# Shaping a helical minibinder for a Nudix hydrolase domain

The site on this Nudix hydrolase domain-containing protein poses a problem of mixed chemistry. Its strands present aromatic and aliphatic side chains, while the loops and short helix around them offer polar groups and exposed backbone. A binder has to cover the oily surface without stranding those polar atoms away from water.

The target sequence is MSNQLTDKVKFVQKVALIHEDKVLILKRSNDSQSRPGAWDLPGGNTEWPDLTQPTGNSHTADIVREVEEETGLKINPEKFNDQSLVLFYTFFEPDIQRYSFNCGWRVLLSNDFDPNSIVISNEHTDQVWISLTELDQYDFGEPIGTYIKTIIRNALQRK

The starting minibinder is HPLEKAIAILIILIQEIEMMLNRSHMPPDSPVGKKLRKIYQEMKELLQELIEADSDDDVDEDELKKIGKKAMKEIIQLLQEMEPVFTEWIQSQ

In silico complex, binder last:
Amino acid sequence: MSNQLTDKVKFVQKVALIHEDKVLILKRSNDSQSRPGAWDLPGGNTEWPDLTQPTGNSHTADIVREVEEETGLKINPEKFNDQSLVLFYTFFEPDIQRYSFNCGWRVLLSNDFDPNSIVISNEHTDQVWISLTELDQYDFGEPIGTYIKTIIRNALQRK
Amino acid sequence: HPLEKAIAILIILIQEIEMMLNRSHMPPDSPVGKKLRKIYQEMKELLQELIEADSDDDVDEDELKKIGKKAMKEIIQLLQEMEPVFTEWIQSQ
């Protein structure tokens, strides 16, 4: 039964990078184990802290690293704060009996940012800057990817 | 190892709640702030319990696995409590 508690949890962070009322989306590789070929935001599974190491703000350091690897952008860690949090959401994956808790971040890029400066990694096959009105034209791999669309709506609707 | 995973998750969640409570524009006596402080205390108490179990030479490997699995389930309950609180905060921004 899907109502049973489980001991499997993962933490996911996603970033809505915004420039001039558009958000960057990335197309997942067809080789991806989850949502192959679907559209996505930069980010992913957070690495768990090593208990033998200082832990500080490890999830902020992790999302900064993920964004740089996937887009080439170095984001100031201070951009990840209570004002930039646009989603905190849990959902259950019945096929693998796992709870995912998810944070969505909103990061405004400067007015002089060059949207053509994005360098995608081999984890993705394409990139597009989209407006809120274009959002429903893209497949994010529902139902698992529904929270990605929610992050984008929340981020683009916020001032 | 389930116990190490539970400890790691609690550290991340505690750090996120500390950001909300100590570095945010959240009013100190708000309903959201009070709910977060309660969850924060529950997480710190659970974390302390797990650290003590992990450092106790009298606790064998099978007991540690059971403690870790139980802790993971308690963490899921805490996440379920956190979601409406964070949603309320986000919507108030």

Every structure and effect on binding described here comes from a computer model, so each is a plausible guess and none is a measurement. Each candidate is built from, and compared with, the reference, meaning the best design so far. Mutations always refer to the binder.

## Helix 3 and the target's strands

Q: Binder K73 rests on target L5, F86 on target L85 and F88, and I90 on target L85, V86 and L87. What do K73R, F86K and I90T do together?

A: They are predicted to weaken binding, and the starting design remains the reference. The model cannot place the candidate with confidence. Putting polar groups against an oily strand is a plausible cause, but no single mutation can be blamed.

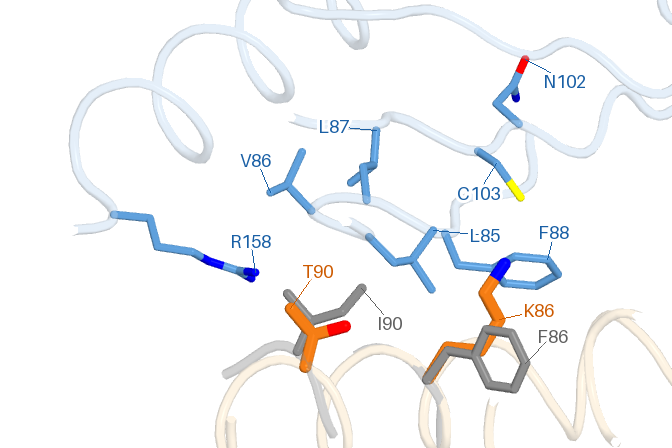
I90T and F86K are overlaid on the reference pose near target L85 to F88, with old side chains gray, new ones orange and target residues blue. Each close-up shows one of several predicted models, with close polar atoms joined by dashes; a bond that most other predictions lack is treated as absent in the text.

## Helix 1 and the polar rim

Q: Binder Q15 hydrogen-bonds to the backbone of target G56. How does Q15E fare?

A: It is predicted to be neutral and is not kept. The glutamate loses that bond and only grazes target S58 and H59, which suggests that the original bond contributes little.

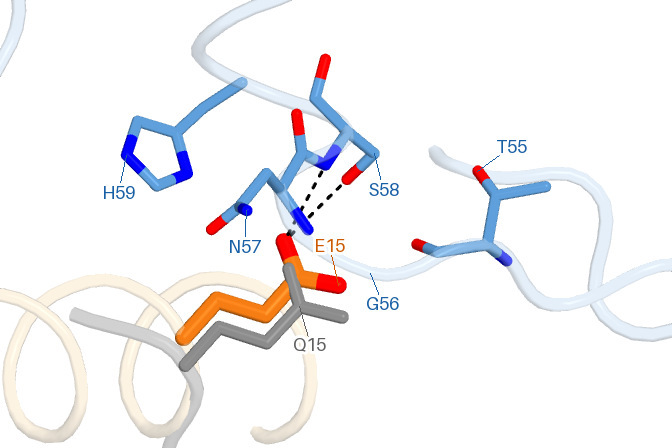
Q15E is shown with target G56, S58 and H59.

## Position 90 and the strand beneath it

Q: Binder I90 lies across target L85, V86 and L87. What happens with I90V alone?

A: The candidate is a poorer predicted binder and is dropped. No reliable pose emerges. Valine is still hydrophobic and branched but one carbon shorter, so this patch may need isoleucine's reach as well as its chemistry.

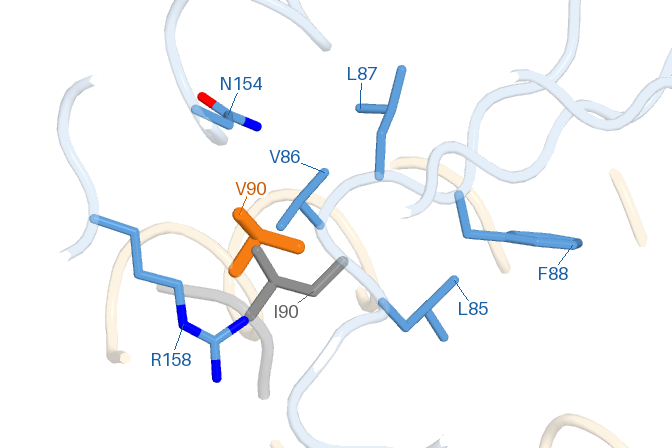
I90V is shown with target L85, V86 and L87.

## Helix 1 and the loop after it

Q: Binder I12 contacts target F11, W48 and P49, Q15 bonds to target G56, and S24 leans on target D82. What comes of combining I12L, Q15E and S24G?

A: The combination outperforms in silico and becomes the reference. L12 keeps target F11 and P49 but trades W48 for H59, while E15 and G24 only brush target S58 and D82, respectively. Since Q15E alone is neutral, the gain may come from leucine's different branching or glycine's backbone freedom, but their shares cannot be separated.

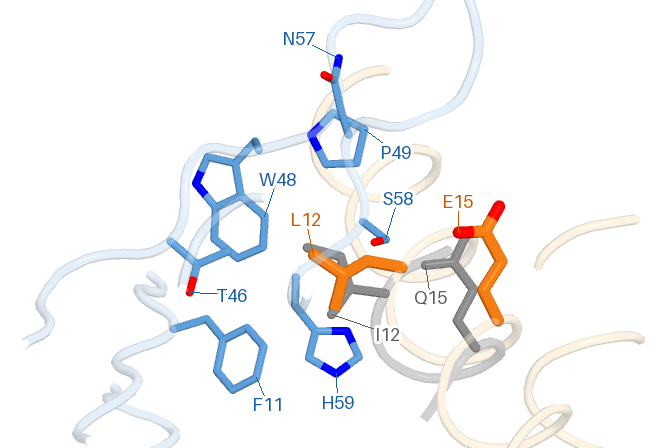
I12L and Q15E are shown with target F11, W48, P49, S58 and H59.

## The strand around target T90

Q: Binder E83 lies against target F88 and Y89 and hydrogen-bonds to the side chain and backbone of target T90. What is the effect of E83W?

A: It is predicted to be strongly deleterious and is discarded. The model finds no convincing placement. Despite the aromatic neighbours, tryptophan probably fits poorly, being bulky and unable to accept hydrogen bonds as a carboxylate does.

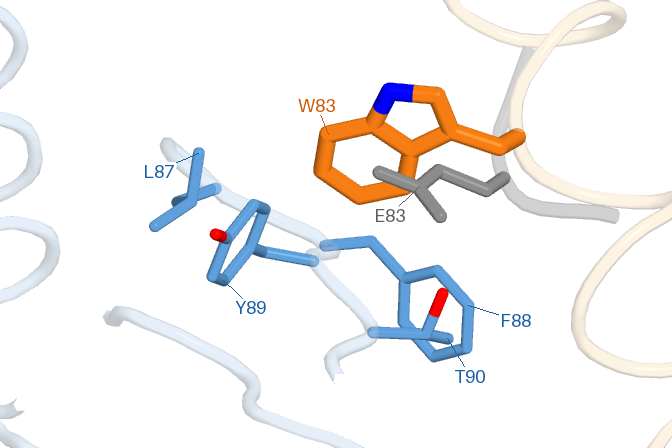
E83W is overlaid on the reference pose beside target F88, Y89 and T90.

## Target H59 and the neighbouring strands

Q: Binder E16 hydrogen-bonds to target H59, Q80 skims target Y99, and I90 covers target L85 to L87. How do E16K, Q80R and I90F perform?

A: They underperform badly in silico, and none is kept. The pose becomes uncertain. Charge reversal at 16 or a large ring at 90 could be responsible, though neither is tested alone.

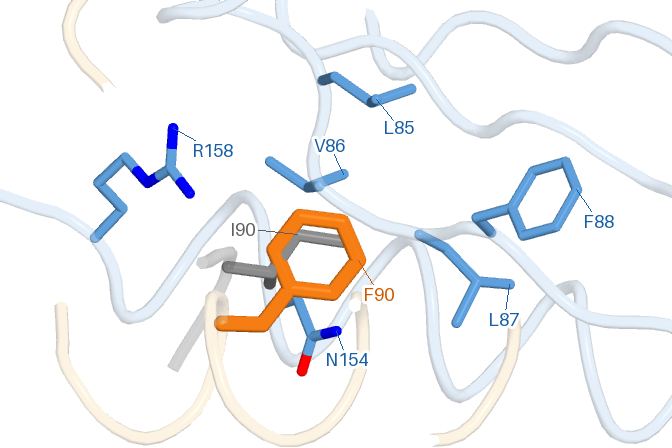
I90F is shown with target L85, V86, L87 and F88.

Q: Binder E16 both presses against target H59 and hydrogen-bonds to it. What does E16L do?

A: It is predicted to strengthen binding greatly and gives the new reference. L16 nestles against target H59 and C103, and binder E15 now hydrogen-bonds to target G56 and S58. Some contacts with target D82 and Q83 disappear. The likely explanation is that this spot is largely nonpolar, so one hydrogen bond does not repay the cost of stripping water from a charge.

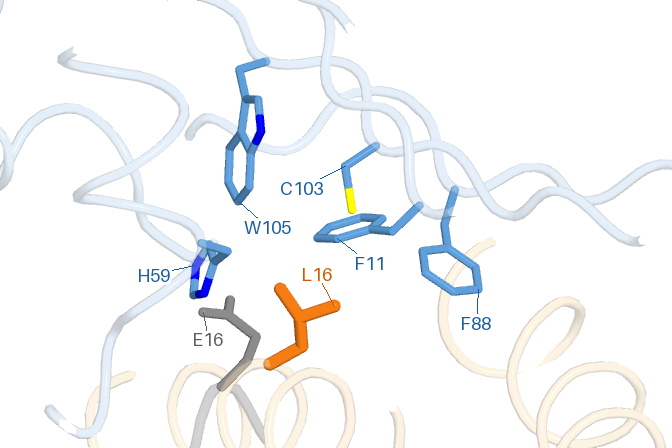
E16L is shown with target F11, H59, C103 and W105.

## Along helix 1

Q: Binder K5 touches target D7 and W48. How does K5L compare?

A: Predicted binding is about the same, so lysine stays. The leucine touches only target W48, perhaps supplying much the same surface as lysine's hydrocarbon stem.

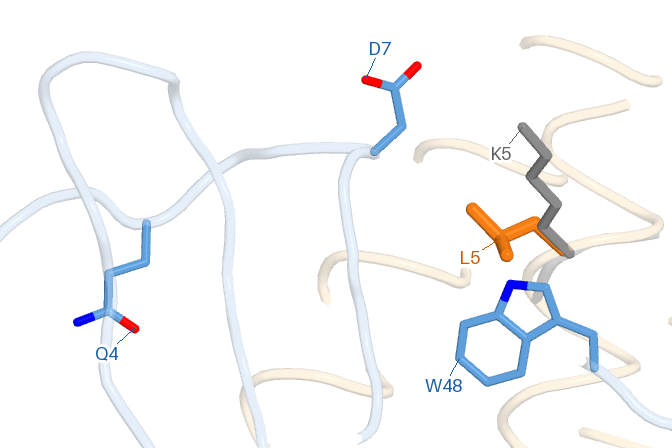
K5L is shown with target D7 and W48.

Q: Binder H1 has no lasting target contact, M19 rests on target N81 and W105, and H25 bonds to target D82 and touches Q83. What follows from H1S, M19D and H25K?

A: The set is predicted to be neutral and is not adopted. S1 stays free, D19 hydrogen-bonds to target H59, and K25 keeps the backbone bond to target D82 and the Q83 contact. Binder M20 takes over target N81 and W105, which may offset the loss of M19.

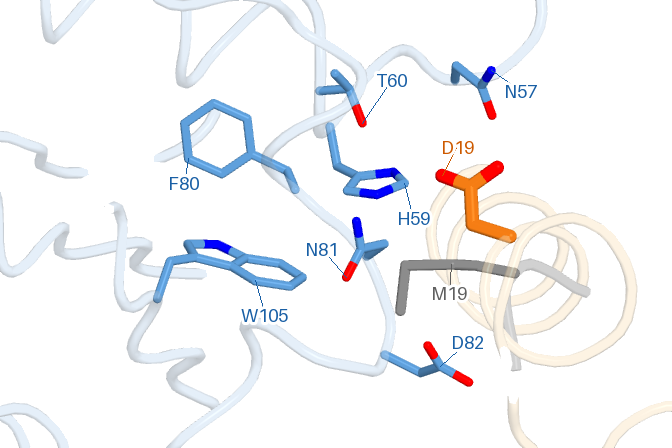
M19D is shown with target H59, N81 and W105.

## Helix 3 beside target F88

Q: Binder F86 sits against target L85 and F88. What does F86L bring?

A: The candidate is a better predicted binder and becomes the reference. L86 contacts only target F88, but binder H25 regains its bond to target Q83, and binder M26 and W89 return to target D82. A smaller hydrophobic side chain may let this end of the binder settle more closely.

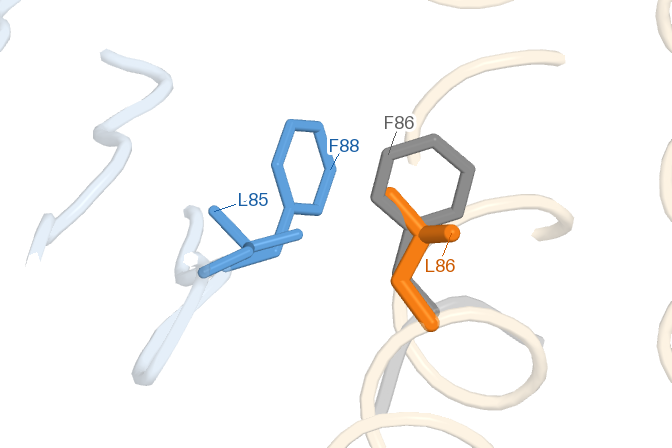
F86L is shown with target L85 and F88.

## Around the target's W48 loop

Q: Binder A8 touches target P49. What is the result of A8Q?

A: It makes little predicted difference, and alanine stays. Q8 reaches target W48, P49 and L51 and hydrogen-bonds to the P49 backbone. The added contacts do not explain the flat result, though ordering a flexible polar side chain may cancel their benefit.

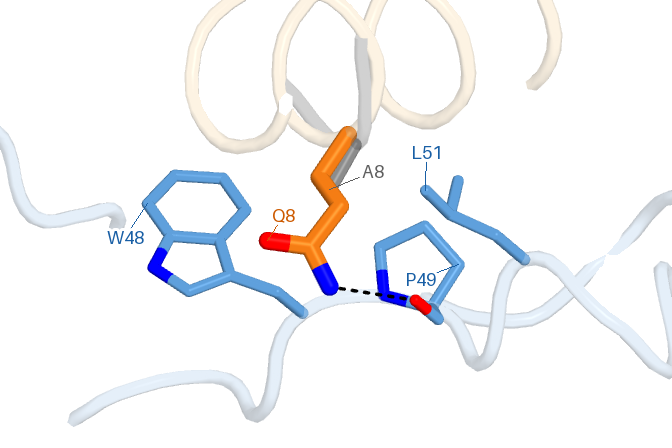
A8Q is shown with target W48, P49 and L51.

Q: Binder I7 leans on target L51. How does I7M fare?

A: It performs on a par in silico and is not kept. Methionine meets the same target leucine, suggesting that either hydrophobic shape will serve.

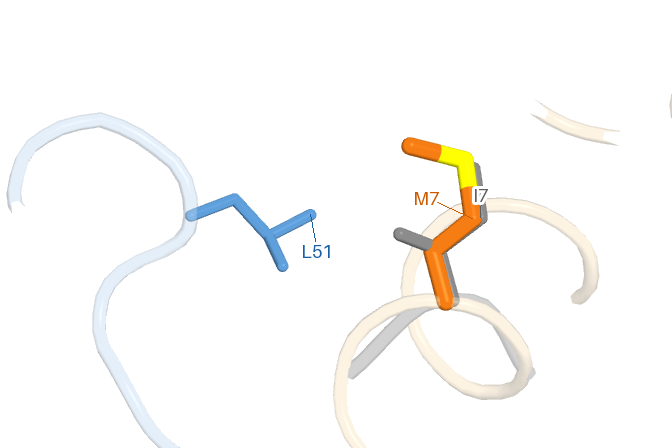
I7M is shown with target L51.

Q: Binder I9 contacts target V9 and W48, L13 contacts target F101, and T87 grazes target F88. What do I9V, L13F and T87V do?

A: Together they are predicted to be neutral, so the reference stands. The valine at 9 retains only target W48, F13 turns to target F11 and W48, and V87 remains marginal. Shrinking one side chain while enlarging its neighbour may simply redistribute the packing.

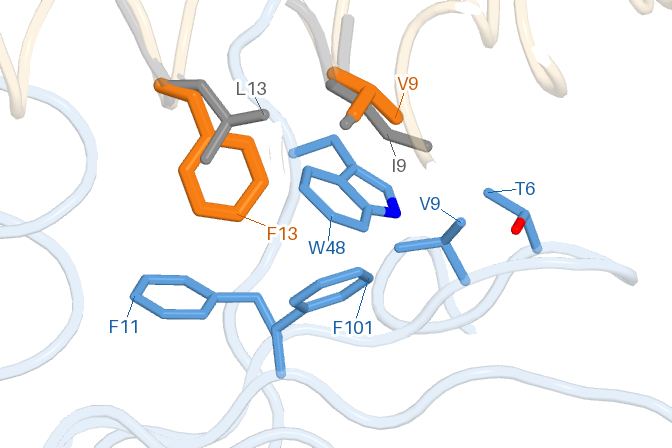
I9V and L13F are shown with target V9, F11, W48 and F101.

Q: Binder K5 now just brushes target D7, A8 touches target P49, and H25 hydrogen-bonds to target D82 and Q83. What about K5Q, A8Q and H25K?

A: Predicted binding hardly moves, and none is carried forward. Q5 remains peripheral, and Q8 repeats its earlier contacts. K25 loses the side-chain bonds but keeps the backbone bond to target D82, hinting that the main chain matters more here.

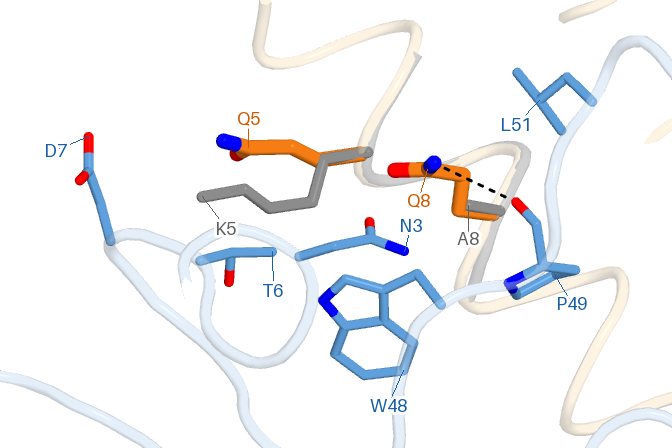
A8Q and K5Q are shown with target D7, W48, P49 and L51.

## Position 86 and the strand beneath it

Q: Binder L86 rests on target F88. What happens with L86H?

A: It is predicted to weaken binding sharply, so leucine stays. H86 touches target L85, L87 and F88 and hydrogen-bonds to the L85 backbone, while the bonds from binder H25 to target Q83 and binder M26 to target D82 vanish. A polar ring is probably costly to bury here, and like phenylalanine it may hold the nearby loop contacts apart.

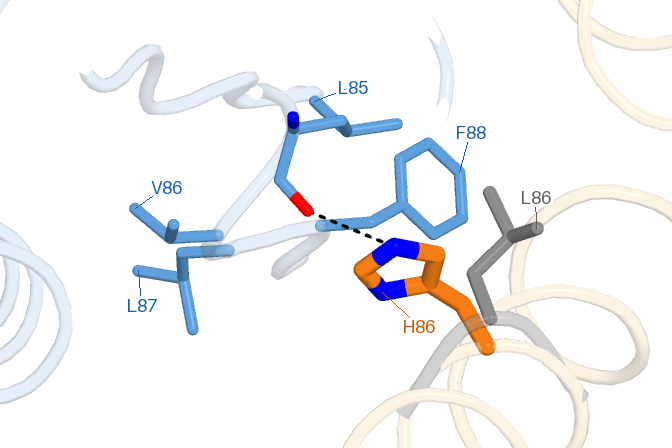
L86H is shown with target L85, V86, L87 and F88.

## The resulting design

The best design carries I12L, Q15E, S24G, E16L and F86L. It is a far better predicted binder than the start, with a confidently modelled interface.

Its sequence is HPLEKAIAILILLIELIEMMLNRGHMPPDSPVGKKLRKIYQEMKELLQELIEADSDDDVDEDELKKIGKKAMKEIIQLLQEMEPVLTEWIQSQ

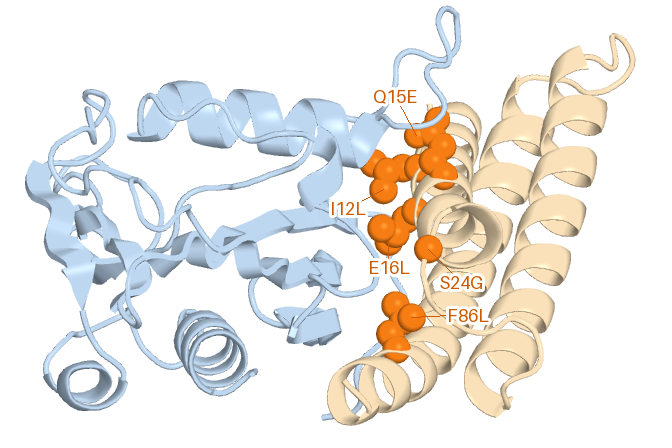
The whole complex is shown with the target pale blue, the binder pale orange and the mutated side chains as orange spheres.

## What this target wants

The predictions favor hydrophobic side chains of well-matched size. The clearest cases are binder L16 against target H59 and W105, L86 against target F88, and I90 across target L85 to L87. L12, which arrives with other mutations, covers target F11, W48 and P49. Binder M72, I76, L79 and M82 extend the modelled packing but are never varied.

Polar contacts are favored in particular places, above all binder E83 at target T90. Binder E15 also bonds to target G56 and S58, and the backbone of binder residues 25 and 26 to target D82. Positions 5, 7 and 8 tolerate the changes tried without predicted gain.

The predictions argue against a charge at 16, a polar side chain at 86, tryptophan at 83 and shortening I90. They also caution against judging a mutation by its contacts alone, since a side chain that touches more of the target can still give a poorer predicted binder.